# A minibinder against a DNA-packaging protein

The target was a DNA-packaging protein, or possibly one domain of it. Its binding site was mostly helical, with a few loop residues, and mixed hydrophobic side chains with polar and charged ones.

Target sequence: MALSEARRASLLAYCRIEEPTAEELLTLEGLYDAAVGYMEQAGVSEPEEGTPRRAQYDLCVNFMVLRDFDLREATITGTIVNDNPAFRRLLTQLKLTEPDVSNLDTSGGGEV

Starting design, a three-helix minibinder of 78 residues: SMRMMHALVEFAKEHREQFESEAGDDPEKQALVDELYFLVERMDSVPDGDPNYTEEDFDKMIDDFFKFFSRLMAKANQ

All structures and binding effects were computed, so experiments might show something different. Each step was made on the best design so far and compared with it. Changes always refer to binder residues.

## Helix 3 and the surface around target P52

The first step combined E41D, D63N and A74K, and predicted binding was about the same. Binder E41, on helix 2, had no lasting target contact. On helix 3, binder D63 only grazed target A86 and R89, as binder A74 did target Q93. None of the replacements engaged the target steadily, and the starting design was retained.

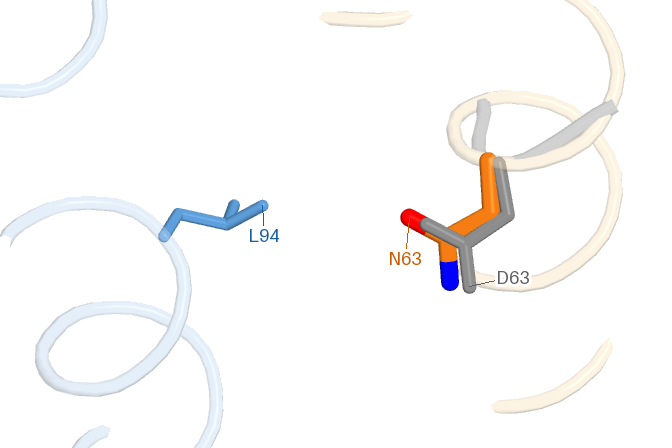
D63N near target L94, with the old binder laid onto the new pose, the old side chain gray, the new one orange and the target residue blue. Only one of the repeated predictions is pictured each time, with dashes for its possible hydrogen bonds; a bond that most other predictions lack is treated as absent in the text.

With A76G, the design was predicted to bind more weakly. The alanine, near the end of helix 3, had rested against target P52, and the variant could not be placed reliably. Glycine removed that methyl group and may also have loosened the helix.

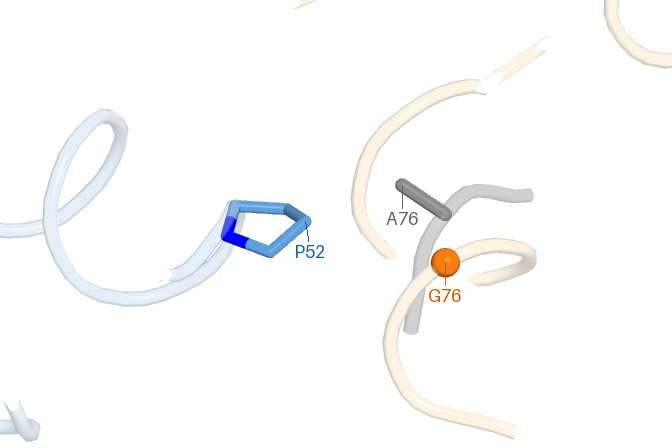
A76G beside target P52.

M73F was also predicted to bind more weakly. The helix 3 methionine had fitted against target P52 and Q56, whereas the phenylalanine variant had an uncertain pose. A rigid ring may have suited this space less well than a flexible chain.

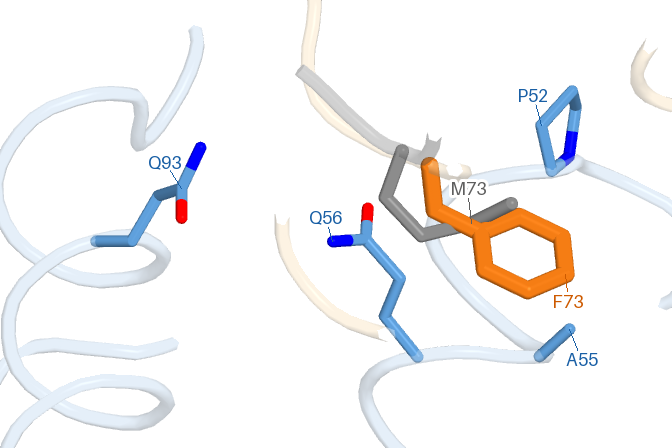
M73F with target P52, A55, Q56 and Q93.

Together, E10D, E22G and N77M gave a design predicted to bind far more weakly. On helix 1, binder E10 had brushed target A13 and Y14, and binder E22 had lain against target P52. Binder N77, on helix 3, had hydrogen-bonded to target Q56. No dependable complex emerged, and the loss could not be assigned to any one change.

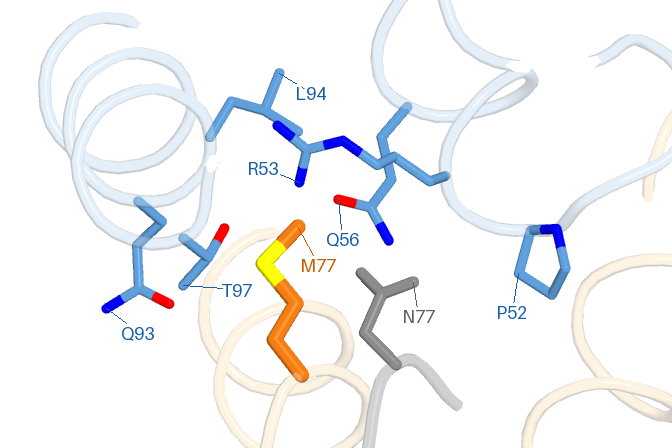
N77M with target P52, R53, Q56, Q93, L94 and T97.

The F69L variant was expected to bind far more weakly. The helix 3 phenylalanine had nestled among target A55, Q56, L59 and L90. The variant's pose was unresolved, but leucine, though also hydrophobic, was probably too small to span that patch.

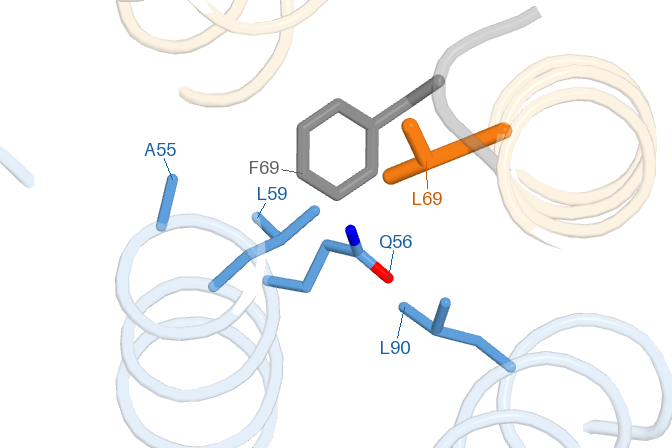
F69L among target A55, Q56, L59 and L90.

## Helices 1 and 3 along target P52 to L59

E22W was predicted to bind more tightly and became the best design so far. Like the glutamate, the helix 1 tryptophan lay against target P52. Nearby, binder H15 gained contact with target A55 and binder F19 with target P52, while binder F69 lost its packing against target A55. Aromatic faces stack well on proline, which plausibly explained the gain.

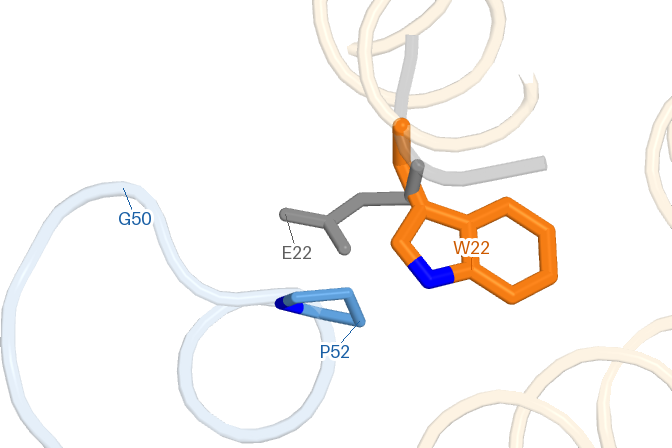
E22W with target G50 and P52.

At the same position, W22K was predicted to bind far more weakly. The contact between tryptophan and target P52 gave way to an uncertain pose. Both charged residues tried here fared worse than tryptophan, suggesting that the proline favored a broad, largely nonpolar partner.

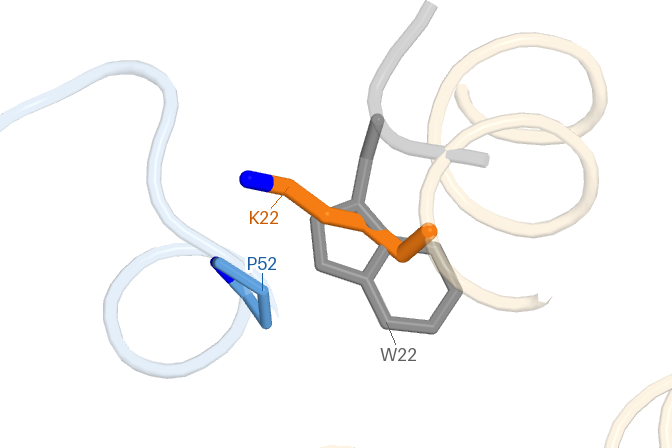
W22K beside target P52.

A turn earlier on helix 1, F19W yielded a design expected to bind more weakly. Phenylalanine had reached both target P52 and A55, but tryptophan kept only the proline. Although binder F11 gained contact with target D58, the larger ring at position 19 apparently fitted less well.

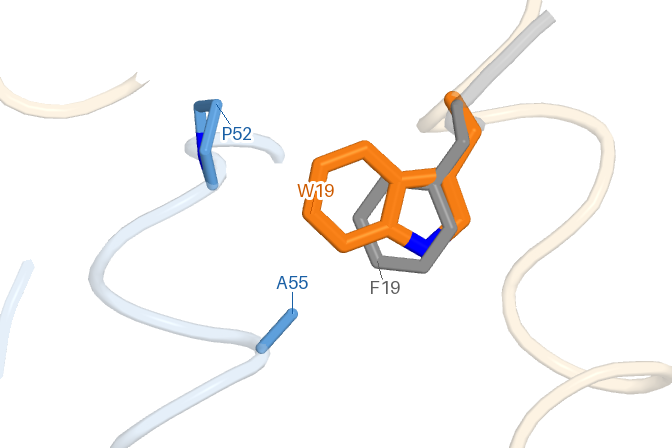
F19W with target P52 and A55.

After F65L, on helix 3, the design was predicted to bind far more weakly. The phenylalanine had only skimmed target L59, and the variant had no reliable placement, so target contacts did not explain the size of the loss. The ring may have supported the binder's own fold.

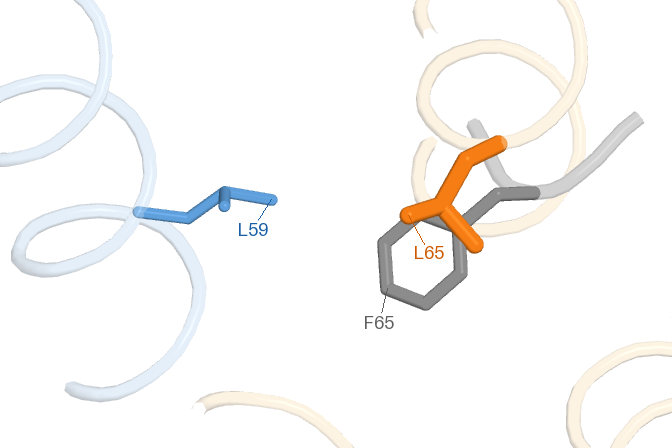
F65L near target L59.

M73A was modelled as binding more weakly. Alanine still met target Q56 but no longer reached target P52. Elsewhere, binder F11 and F65 gained packing against target D58 and L59 respectively, and binder R3 lost packing against target D70. Since phenylalanine had also fared worse, position 73 seemed to need both reach and flexibility.

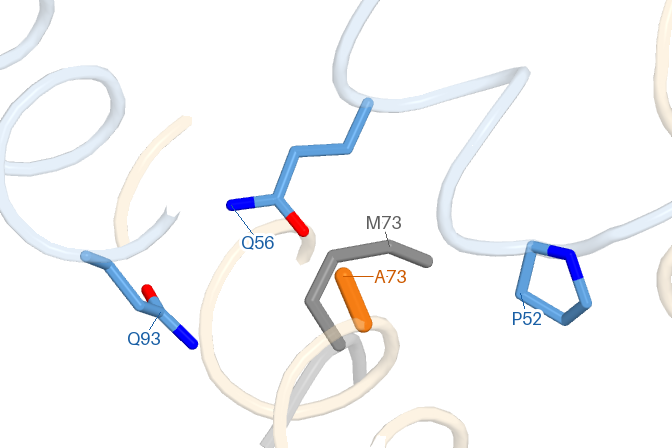
M73A with target P52, Q56 and Q93.

## Around target Y14, L59 and N84

With A7G, on helix 1, the design was predicted to bind more tightly, and the change was carried forward. Alanine had pressed against target Y14, while glycine touched it only lightly. Reduced contact did not itself explain the gain, but removing the methyl may have relieved crowding against the tyrosine ring.

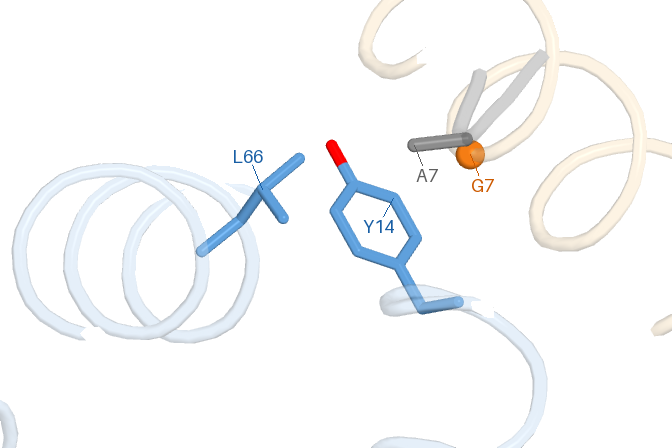
A7G with target Y14 and L66.

F69L, repeated with binder G7 and W22 in place, was predicted to bind more weakly. Leucine kept the contact with target L90 but gave up target Q56 and L59. Binder Q18 also lost its hydrogen bonds to the backbone of target G50 and T51. The shorter reach supported the idea that this patch needed the full ring.

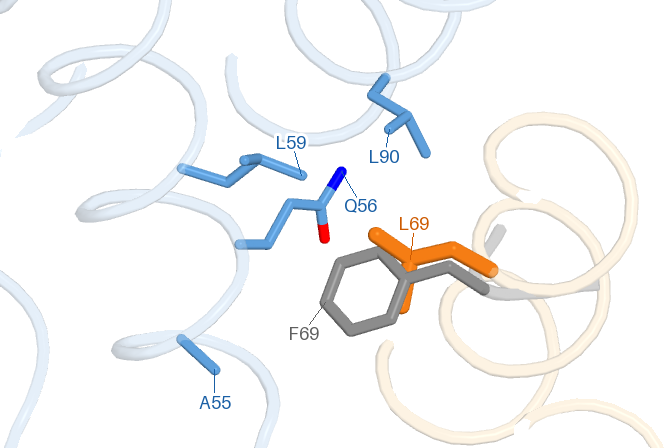
F69L with target A55, Q56, L59 and L90.

L36F and I62Q together were predicted to bind more tightly, and both were kept. Binder position 36, on helix 2, had no steady target contact before or after. On helix 3, the new glutamine just reached target N84, while binder F19 lost its packing against target P52. These contacts neither explained the gain nor showed which change mattered.

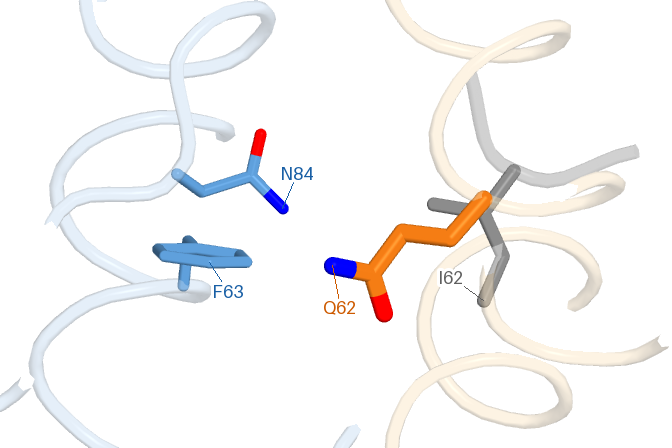
I62Q with target F63 and N84.

The next step joined H15T, Q62I and F65Y, and the result was expected to bind more weakly. On helix 1, threonine only grazed target A55, where histidine had made firm contact. Isoleucine lost the light touch on target N84, and tyrosine skimmed target L59 as phenylalanine had.

Contacts also shifted along helix 1: for example, binder H6 gained a hydrogen bond to the backbone of target A13, and binder M4 lost its packing against target R67. The effects of the three changes could not be separated.

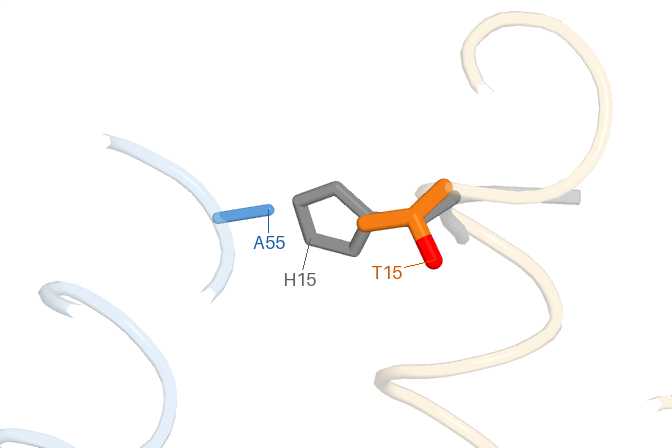
H15T beside target A55.

## Around target Q93, S10 and Y14

The combination of K29L, F58L and S70K was predicted to bind more tightly and became the best design so far. Binder positions 29 (helix 2) and 58 (helix 3) made no lasting target contact in either form. At binder position 70, on helix 3, a backbone hydrogen bond to target Q93 gave way to packing against that residue, which lysine's long aliphatic stem could suit.

Binder W22 gained a hydrogen bond to the backbone of target G50 and contact with target T51, as binder Q18 lost its hydrogen bonds to both. Binder F11 picked up target D58, and binder H15 lost its packing against target A55. No single change could be credited.

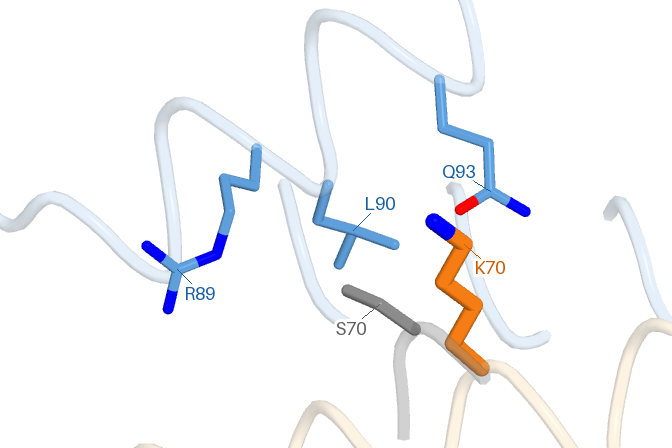
S70K with target R89, L90 and Q93.

E14G was predicted to bind far more weakly. The helix 1 glutamate had leaned on and hydrogen-bonded to target S10, whereas glycine made no steady contact. Binder W22 also lost its hydrogen bond to target G50. The missing polar contact and a more flexible helix may both have contributed.

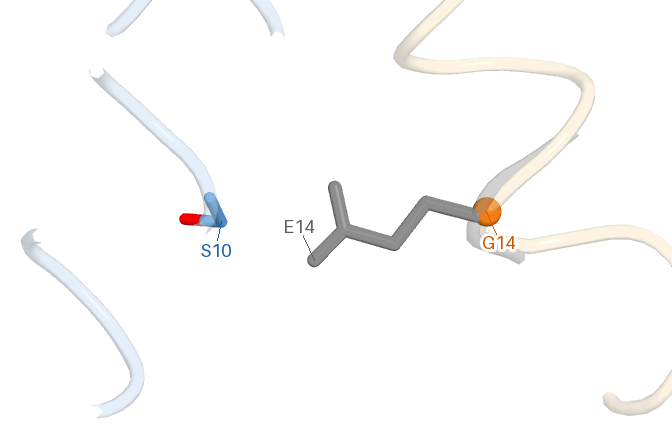
E14G beside target S10.

With G7Q, the design was expected to bind far more weakly. Glycine had sat lightly against target Y14, and the glutamine variant could not be positioned with confidence. Glycine had now outperformed both alanine and glutamine, suggesting little room for a side chain here.

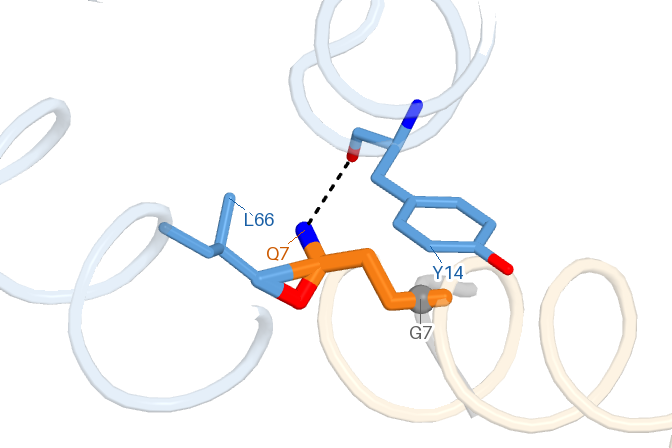
G7Q with target Y14 and L66.

## The whole interface

The best design overall carried A7G, E22W, K29L, L36F, F58L, I62Q and S70K. It was predicted to bind far more tightly than the starting design, with a confidently modelled interface.

Final sequence: SMRMMHGLVEFAKEHREQFESWAGDDPELQALVDEFYFLVERMDSVPDGDPNYTEEDLDKMQDDFFKFFKRLMAKANQ

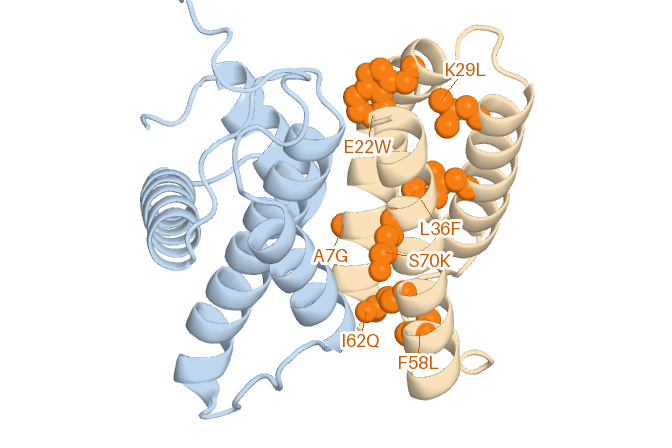
The final complex, with the target pale blue, the binder pale orange and side chains that differ from the start as orange spheres.

The predictions favored an aromatic center, with binder F11, F66 and F69 gathered around target L59. Of these, only F69 was varied, and leucine was a poorer substitute both times. Around target P52 and A55, they favored a binder with tryptophan at 22, phenylalanine at 19, flexible methionine at 73 and alanine at 76. Along helix 1, they preferred glycine at 7, facing target Y14, and a hydrogen-bonding glutamate at 14, facing target S10.

Other contacts in the final model went untested. These included salt bridges from binder R3 to target D70 and from binder D48 to target R16, and binder M4 against target F63, L66 and R67.

The predictions argued against a sizeable side chain at binder position 7, charged residues at 22, tryptophan at 19, leucine at 65 or 69, and alanine or phenylalanine at 73. They favored glycine where space appeared tight, but not at 14 or 76, where it removed a side chain that seemed to fit the target.